The starting design is a nanobody that sits against a Flavobacteriaceae lipoprotein, or possibly one domain of it, using all three CDR loops and some framework. All structures and binding effects here are computed predictions, with no experimental measurements behind them.

Target: MNYIKIFAISILLFSCSENKNTTTDLEKIGLTGQVKSLKFEHTKNEKEDENSFYIDNEFYFNENGMISEQNQYSSEGLLHFHSFNYDEKNLLISKTYFNGSREFVSKSKIENVLNKKRKLIMQSEYRALGNSLTDSINLKYSVFPYQITEFLYDSNWNLIKFNVYDRFSSNIKDVTELNNGKIVKNSIVVIEDGEIFSESIYDCVKYDSKKNCIRYKATGIDSTESFINARIEYYK

Starting nanobody: QVQLQESGGGLVQAGGSLRLSCVASGRLSSDSIRVWFRQAPGKERKFVAAIVGSDAAYAESVKGRFTISRDNAKNTVHLQMNSLKPEDTAVYYCHSYDRSSGLSYWGKGTQVTVSS

Structure prediction before any mutation:
């Protein structure tokens, strides 16, 4: 089973998009062109025939190149989706969560920390309290963050890694490594001793005409290989 | 909205075995990380074991004695605890982290007491 392919994509970066030469969500994951949607397919078996595929994750992008919606599926249908909300400078400020029946479930507030170079270095996600969910305007949020994401850069300020962890509850961190703006590795690490107990390395094996990857090989910690298909739809 | 419920705790003699279970009340994604933690009285919460897909990790203190496993069809994760020692006495908590949504869930815990 290839659980890592879904995970690596579902942690697409929340970007700080500044006017000037700021990076979009598309650029941070190495996609070119006016991408409207990116859909990942998980094969049900090794033969990769038409009847063995289903879409397990979908990302939709607005015309500014920022993620607007993300949907997750099982083979039995939609599990959940959420929408992304941005301020006037295209900085992510909230997410809204919906269940598999497309009903509102909750909302998160996002707090961003930028360094002096205006690079995003940390995001903290706070979940709306259940007793405030009946008033979408006057939501109240938890005092402590539900999730923290750290962003790490090289000396030239290229994003090379981000770490995701639950600040209160987990001795597990999710580490994503990038090379030249493209995700190349995901690792699940026990914080206590630094043990990497799950890992996937990604290589592109097929490109479309716009040089975007449409088929990845994922190599797991046990050297097991699997394949991920990507369907890309463009505006116009 | 997903609730986790632990079961299988109790009192056992040193050298004995217990099997803990954690059932989720709703669907979790297949890439969720399922984790067991424990907390002894007056101590901080400690990692015990984790599973994602078929990949498992264990704290050094429990390697070879404990086995984590999962049944995705039943949304259940298990912790088989063998060769129990008094220092294994703790409240054991189930935790699930859905990597695709970022959602995290905790159970209320189950007491395990190992008498010498």
């Amino acid at each position: 089973m290839n659980y890592i392919k879904i995970f690596a994509i579902s942690i697409l970066l929340f970007s700080c998009s500044e006017n000037k030469n700021t990076t979009t969500d598309l650029e941070k994951i190495g996609l070119t062109g006016q991408v409207k949607s990116l859909k990942f397919e998980h094969t049900k078996n090794e033969k990769e025939d038409e009847n063995s595929f289903y879409i397990d994750n979908e990302f939709y992008f607005n015309e500014n190149g920022m993620i607007s919606e993300q949907n997750q599926y099982s083979s039995e249908g939609l599990l959940h989706f959420h929408s992304f909300n941005y301020d006037e400078k295209n900085l992510l400020i909230s997410k809204t969560y919906f269940n598999g029946s497309r009903e509102f479930v909750s909302k998160s507030k996002i707090e961003n920390v930028l360094n002096k170079k205006r690079k995003l270095i940390m995001q903290s996600e706070y979940r709306a309290l259940g007793n405030s969910l009946t008033d979408s305007i006057n939501l109240k949020y938890s005092v402590f963050p539900y999730q923290i994401t750290e962003f790490l850069y090289d000396s030239n300020w290229n994003l090379i890694k981000f770490n995701v962890y639950d600040r209160f509850s987990s001795n597990i961190k999710d580490v994503t490594e990038l090379n030249n703006g493209k995700i190349v590795k995901n690792s699940i690490v026990v914080i206590e001793d630094g043990e990497i107990f799950s890992e996937s390395i990604y290589d592109c094996v097929k490109y479309d005409s716009k040089k975007n990857c449409i088929r990845y090989k994922a190599t797991g910690i046990d050297s097991t290989e699997s394949f991920i298909n990507a369907r890309i739809e463009y505006y116009k | 909205q997903v609730q986790l419920q632990e079961s299988g705790g109790g009192l056992v003699q040193a050298g004995g075995s217990l099997r803990l279970s954690c059932v989720a009340s709703g669907r979790l994604s297949s890439d969720s990380i399922r984790v067991w933690f424990r907390q002894a009285p007056g101590k901080e919460r400690k990692f015990v074991a984790a599973i994602v897909g078929s990949d498992a990790a264990y704290a050094e203190s429990v390697k070879g004695r404990f086995t984590i496993s999962r049944d995705n069809a039943k949304n259940t994760v298990h912790l088989q605890m063998n060769s129990l020692k008094p220092e294994d006495t703790a409240v054991y908590y189930c935790h699930s982290y859905d990597r695709s949504s970022g959602l995290s869930y905790w159970g209320k815990g189950t007491q395990v007491t190992v008498s010498s």

Numbering runs sequentially along each chain, not by an antibody scheme. The binder's CDR2 gathers around target Phe197, while its framework lies against the target loop holding Ser169. In CDR3, Arg99 forms a salt bridge with target Asp174, and Leu103 rests on target Tyr97 and Arg127. Each step makes substitutions in the binder and is compared with the parent, the best design so far, which only an improvement replaces.

Step 1. Might the variant with Arg27 to Val and Ala57 to Phe be expected to bind more poorly?

Result: Yes, much poorer binding is expected. In the parent, CDR1's Arg27 hydrogen-bonds to the backbone of target Leu78, and CDR2's Ala57 rests on target Phe197. The variant cannot be placed reliably, so its contacts are unknown. Valine cannot make that side-chain bond, but either substitution could be responsible.

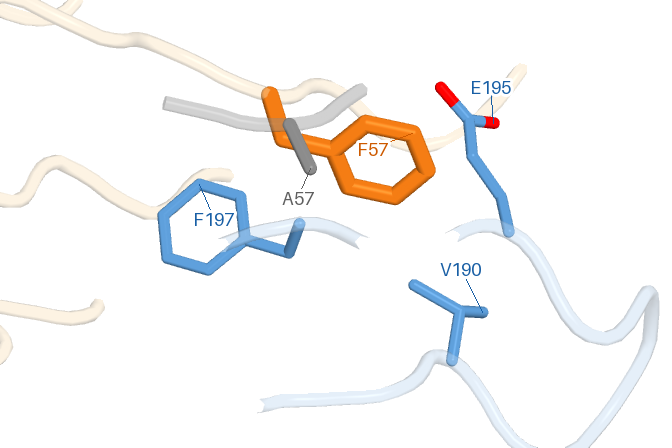
Ala57 to Phe near target Val190, Glu195 and Phe197, with the old side chain gray, the new one orange and target residues blue. Here and below, any dashes link polar atoms that lie close in one sampled model; the discussion ignores those that don't recur across predictions.

Step 2. Would we regret ordering Ser29 to Ile with Asp55 to Ser?

Result: Probably; predicted binding gets worse. Ser29 in CDR1 only grazes the target, whereas Asp55 in CDR2 hydrogen-bonds to target Tyr3 and Ser198. The shorter serine may fail to reach these partners, though the variant's pose is too uncertain to tell.

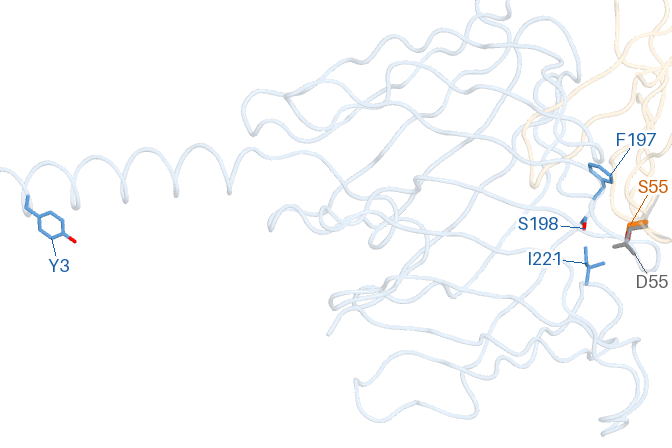
Asp55 to Ser near target Tyr3, Phe197 and Ser198.

Step 3. Is binding gained or reduced with Ile33 to Phe and Arg99 to Gly?

Result: Greatly reduced, by prediction. Both original residues touch target Ile188, and Arg99 also bonds to target Asp174 and Asn186. No dependable pose emerges. Glycine gives up the charge and the reach of arginine, a plausible cost, but the bulkier ring in CDR1 may contribute too.

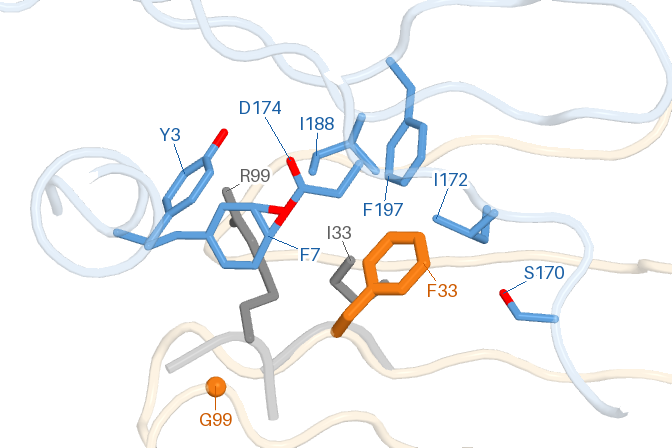
Arg99 to Gly and Ile33 to Phe, laid onto the parent's pose, near target Ile172, Asp174 and Ile188.

Step 4. Might Ser101 to Arg with Leu103 to Tyr be expected to weaken binding?

Result: Yes, poorer binding is expected. In the parent's CDR3, Ser101 brushes target His80, His82 and Tyr97, and Leu103 lies against target Tyr97 and Arg127. The variant's placement is unresolved. Possibly the new arginine is repelled by target Arg127, or the tyrosine's hydroxyl finds no partner.

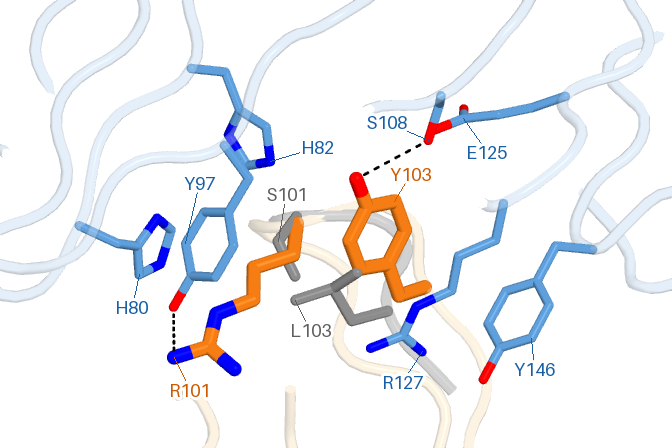
Leu103 to Tyr and Ser101 to Arg near target His80, Tyr97 and Arg127.

Step 5. Would Ala57 to Val with Arg99 to Val be a purchase to regret?

Result: Probably; predicted binding gets far worse. Ala57's contact with target Phe197 changes along with Arg99, and no trustworthy pose results. Valine is hydrophobic but cannot pair with target Asp174. Both replacements of Arg99 accompany large losses, which suggests that its salt bridge matters, though neither is tested alone.

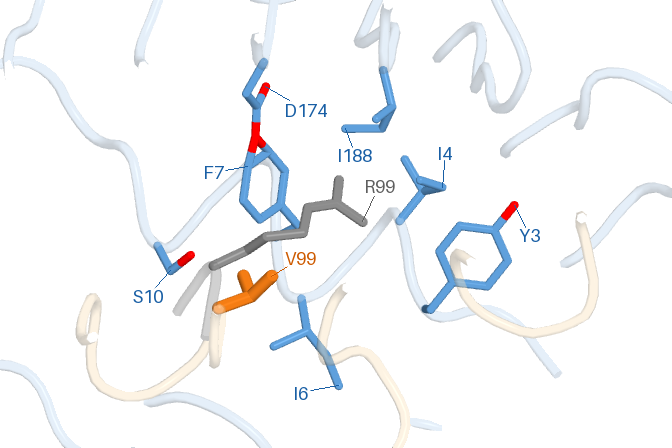
Arg99 to Val, laid onto the parent's pose, near target Asp174 and Ile188.

Step 6. Do Ser100 to Asp and Ser104 to Thr gain binding or reduce it?

Result: Predicted binding is sharply reduced. These CDR3 serines hydrogen-bond to target Gln72 and Asp166, respectively. Aspartate brings a charge and cannot donate a bond as serine does, while threonine adds a branch. Without a credible pose, we cannot say which matters.

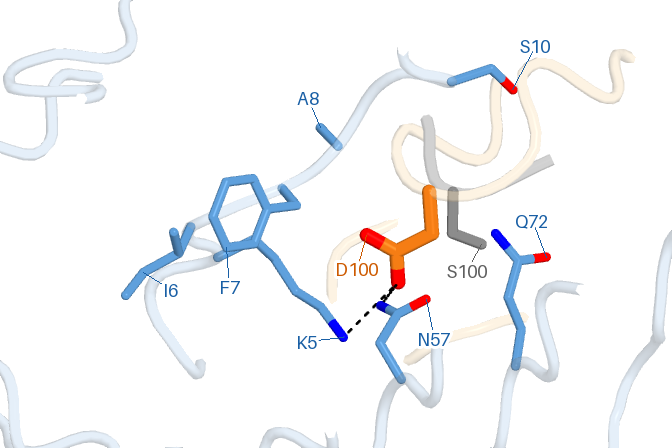
Ser100 to Asp near target Asn57 and Gln72.

Step 7. Should we expect poorer binding from Ala57 to Val with His95 to Tyr?

Result: Yes, much poorer. His95, at the base of CDR3, hydrogen-bonds to target Ser169, and the longer tyrosine might crowd that loop. But the model cannot settle on a pose, and Val57 also appears in step 5's loss, so the blame stays open.

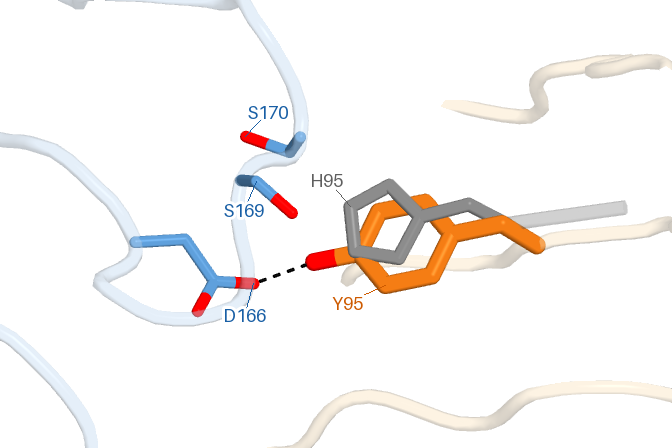
His95 to Tyr near target Asp166, Ser169 and Ser170.

Step 8. Would we be sorry to have ordered Val52 to Ile with Ser104 to Thr?

Result: Probably; modelled binding gets worse. Val52 in CDR2 sits against target Phe197, and Ser104 bonds to target Asp166. Each substitution adds just one carbon, yet the pose becomes uncertain. A tight fit at either spot is one possible reason.

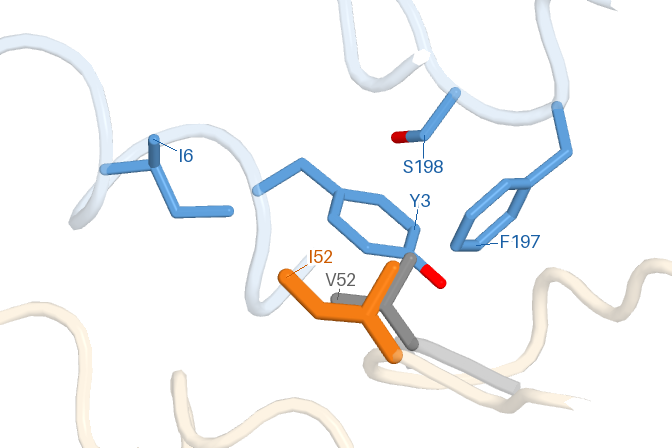
Val52 to Ile near target Phe197 and Ser198.

Step 9. Is binding gained or reduced with Ala57 to Gly and Asp98 to Asn?

Result: Gained, according to the prediction, and this becomes the parent. In CDR3, Asp98 only skims target Gln72 and His80, but Asn98 hydrogen-bonds to both. The neutral amide can donate as well as accept, which may suit this polar patch. Gly57 eases away from target Phe197. Elsewhere, binder Asp31 gains a bond to target Gln72, and binder Ser104 loses its bond to Asp166. Asn98 offers the clearer explanation, but the glycine may share the credit.

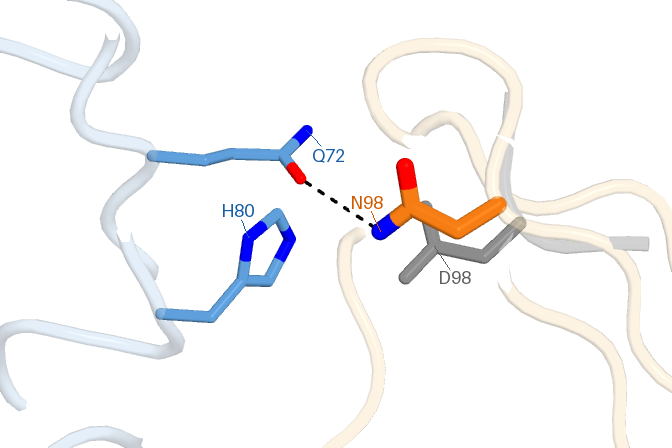
Asp98 to Asn beside target Gln72 and His80.

Step 10. Might the variant with Tyr97 to Lys and Leu103 to Phe be expected to bind more poorly?

Result: No; it should bind better, and both substitutions carry forward. Leu103 touches target Tyr97, whereas Phe103 spreads across target Tyr97, Ser106 and Arg127. A flat ring plausibly suits those aromatic and guanidinium surfaces. Since step 4's variant with tyrosine here fares worse, a ring alone is no guarantee. The binder's own Tyr97 gives up a hydrogen bond to target Gln147, and its replacement, lysine, brings a positive charge into light contact with target Asp166.

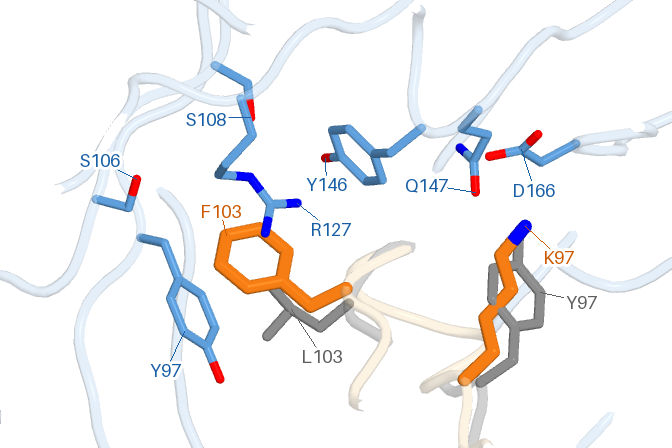
Leu103 to Phe and Tyr97 to Lys near target Tyr97, Arg127, Gln147 and Asp166.

Step 11. Would we regret ordering Ala56 to Glu with His95 to Gln?

Result: Not really; predicted binding is about the same, and the parent stays. Position 56 in CDR2 only brushes target Phe197 with either residue. His95 by now merely grazes target Ser169 and Ser170, and glutamine restores a hydrogen bond to Ser169. Perhaps that bond is worth little more than one to water.

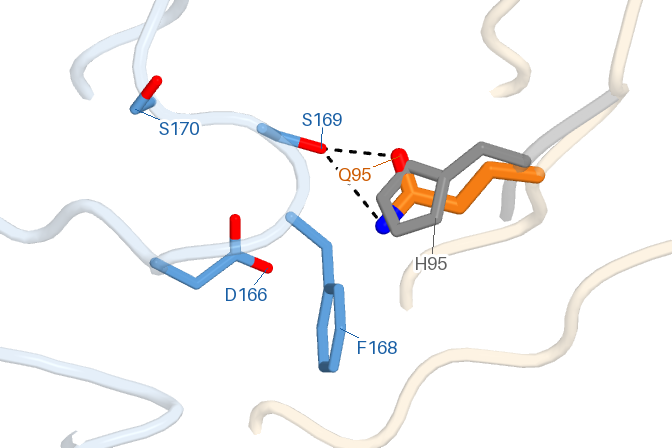
His95 to Gln near target Ser169 and Ser170.

Step 12. Is binding gained or reduced with Ala50 to Leu and Phe103 to His?

Result: Heavily reduced, in the prediction. Ala50 in CDR2 sits against target Phe197, where leucine may be too large. Histidine offers a smaller, more polar ring to the patch around target Tyr97 and Arg127. Both explanations are tentative, since no reliable complex is found.

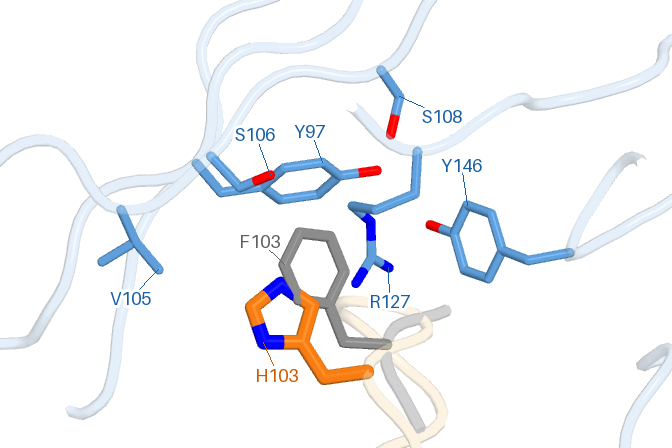
Phe103 to His near target Tyr97, Ser106 and Arg127.

Step 13. Might Ser30 to Arg with Gly57 to Leu be expected to bind more poorly?

Result: No; binding should be similar, so the parent stands. Ser30 in CDR1 has no steady partner, while Arg30 hydrogen-bonds to target His42 and forms a salt bridge with target Asp56. Leu57 reaches target Val190, Glu195 and Phe197. Meanwhile, binder Phe47 loses contact with target Asn171 and Val190, which may offset the gains. Position 57 can evidently hold a larger residue, so size alone does not explain the losses with valine and phenylalanine.

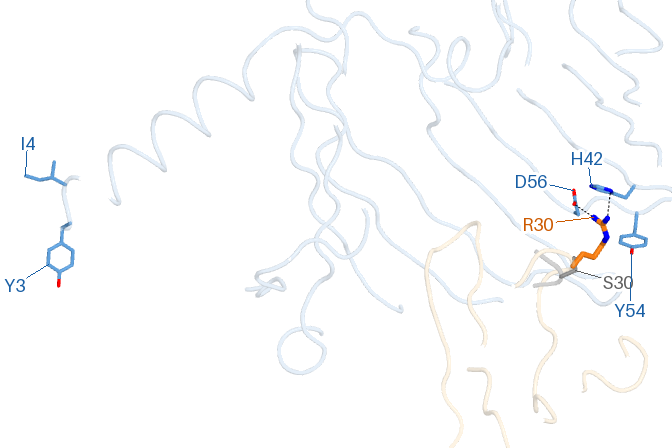
Ser30 to Arg near target His42 and Asp56.

Step 14. Is Tyr58 to Phe with Ser101 to Asn an order we would regret?

Result: Not really; modelled binding is essentially unchanged, and neither is kept. Position 58 in CDR2 stays at the fringe, near target Glu195. Ser101 rests on target His80; asparagine adds a hydrogen bond to it, contact with target Tyr97 and a backbone bond to target Arg127. The contacts do not explain why this brings no gain.

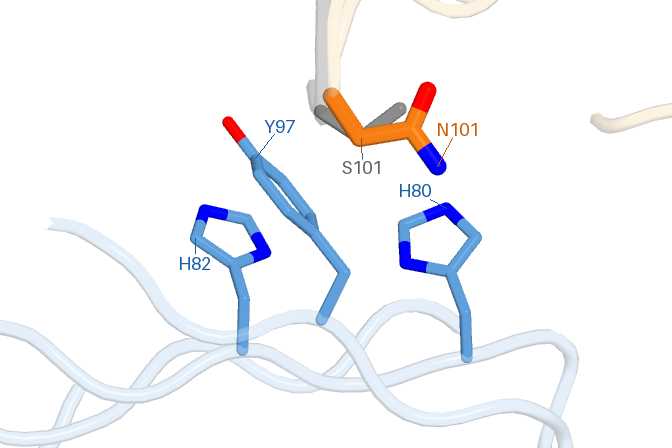
Ser101 to Asn near target His80, His82 and Tyr97.

Step 15. Do Ala56 to Asp and Gly102 to Asp gain binding or reduce it?

Result: Predicted binding is greatly reduced. Position 56 still only skims target Phe197. In CDR3, Gly102 lightly touches target Arg127, Tyr146 and Gln147. Asp102 bonds to these and forms a salt bridge with target Lys95, but it also comes close to the negative target Glu125. Repulsion and the cost of burying a charge may outweigh the new bonds. Because a similar acid at 56 is tolerated in step 11, Asp102 is the likelier cause.

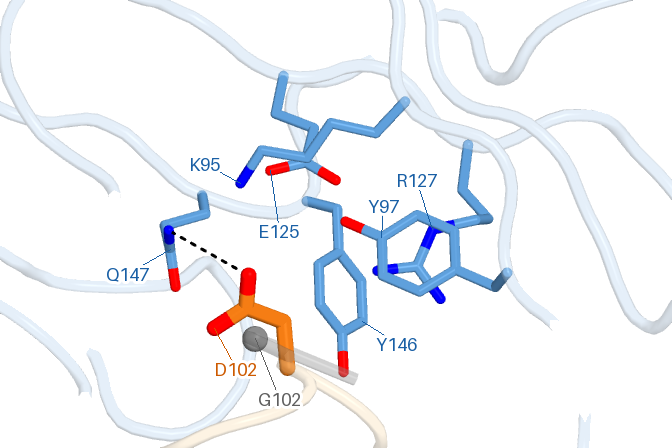
Gly102 to Asp among target Lys95, Glu125, Arg127, Tyr146 and Gln147.

Step 16. Might the variant with Gly53 to Tyr and His95 to Ser be expected to bind more poorly?

Result: No; it should bind better, and it becomes the parent. Gly53 in CDR2 has no lasting contact, and tyrosine only brushes target Ser198. Ser95 gives up histidine's light touch on target Ser169 and Ser170. Elsewhere, binder Ser101 settles against target Tyr97. These contacts do little to explain the gain, which may come from how the loops sit.

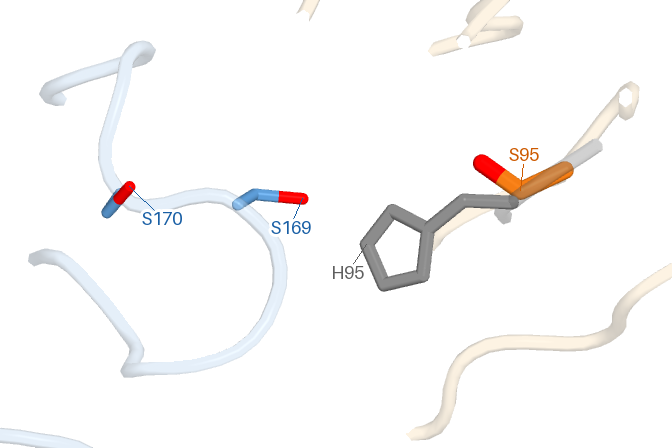
His95 to Ser near target Ser169 and Ser170.

Step 17. Would we regret ordering Tyr53 to Gly with Lys97 to Tyr?

Result: Probably; predicted binding gets worse, and the parent stays. In this parent, Lys97 forms a salt bridge with target Asp166. Tyrosine touches Asp166 and regains its hydrogen bond to target Gln147, but cannot pair charges. Position 53 trades a faint contact with target Ser198 for one with Tyr3, and binder Arg27 loses a bond to the backbone of target Glu76. The lost salt bridge is a reasonable explanation, though it is not isolated.

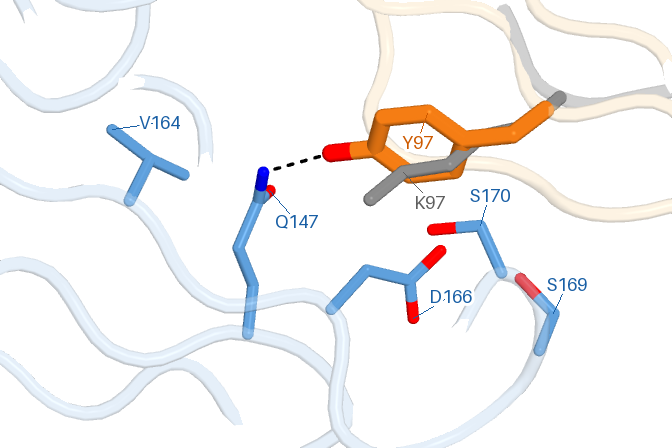
Lys97 to Tyr near target Gln147 and Asp166.

The best design overall comes from step 16. It carries Gly53 to Tyr, Ala57 to Gly, His95 to Ser, Tyr97 to Lys, Asp98 to Asn and Leu103 to Phe. It is predicted to bind far better than the start, with a confidently modelled interface.

Final nanobody: QVQLQESGGGLVQAGGSLRLSCVASGRLSSDSIRVWFRQAPGKERKFVAAIVYSDAGYAESVKGRFTISRDNAKNTVHLQMNSLKPEDTAVYYCSSKNRSSGFSYWGKGTQVTVSS

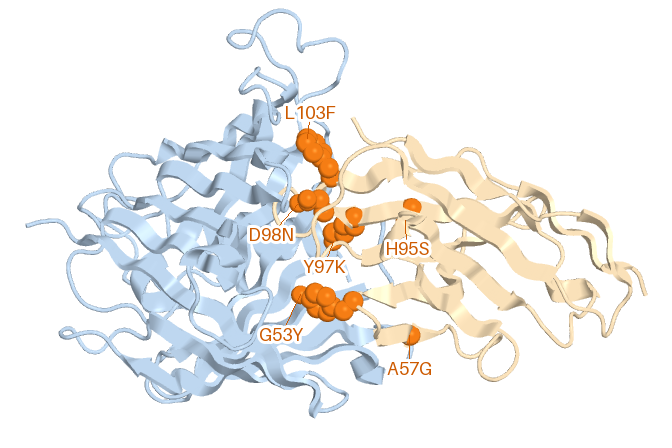
The final complex, with the target pale blue, the binder pale orange and side chains that differ from the start as orange spheres.

So what does this target want? Substitutions come in pairs throughout, so individual preferences are inferences. The predictions favor a CDR3 with positive side chains at 97 and 99, facing target Asp166 and Asp174, and a neutral amide at 98 for target Gln72 and His80. They favor serine at 100, which now bonds to target Gln70, and a nonpolar ring at 103 against target Tyr97 and Arg127.

Around target Phe197, they favor keeping the binder's compact Ala50 and Val52, with Asp55 bonding to target Ser198. Gly57, Tyr53 and Ser95 belong to improved designs, though their direct contacts do not show why. Binder Ile33 and Phe47 supply hydrophobic contact with target Ile188, Ile172 and Val190. Binder Arg27 holds the backbone of target Glu76, and binder Lys63 pairs with target Asp193 and Glu195.

The predictions argue against removing Arg99, placing an acid at 100 or 102, or using a more polar ring at 103. Valine at 57 and threonine at 104 also appear only in weaker variants. Added contacts alone are a poor guide here, since several variants make new bonds with no predicted gain in binding.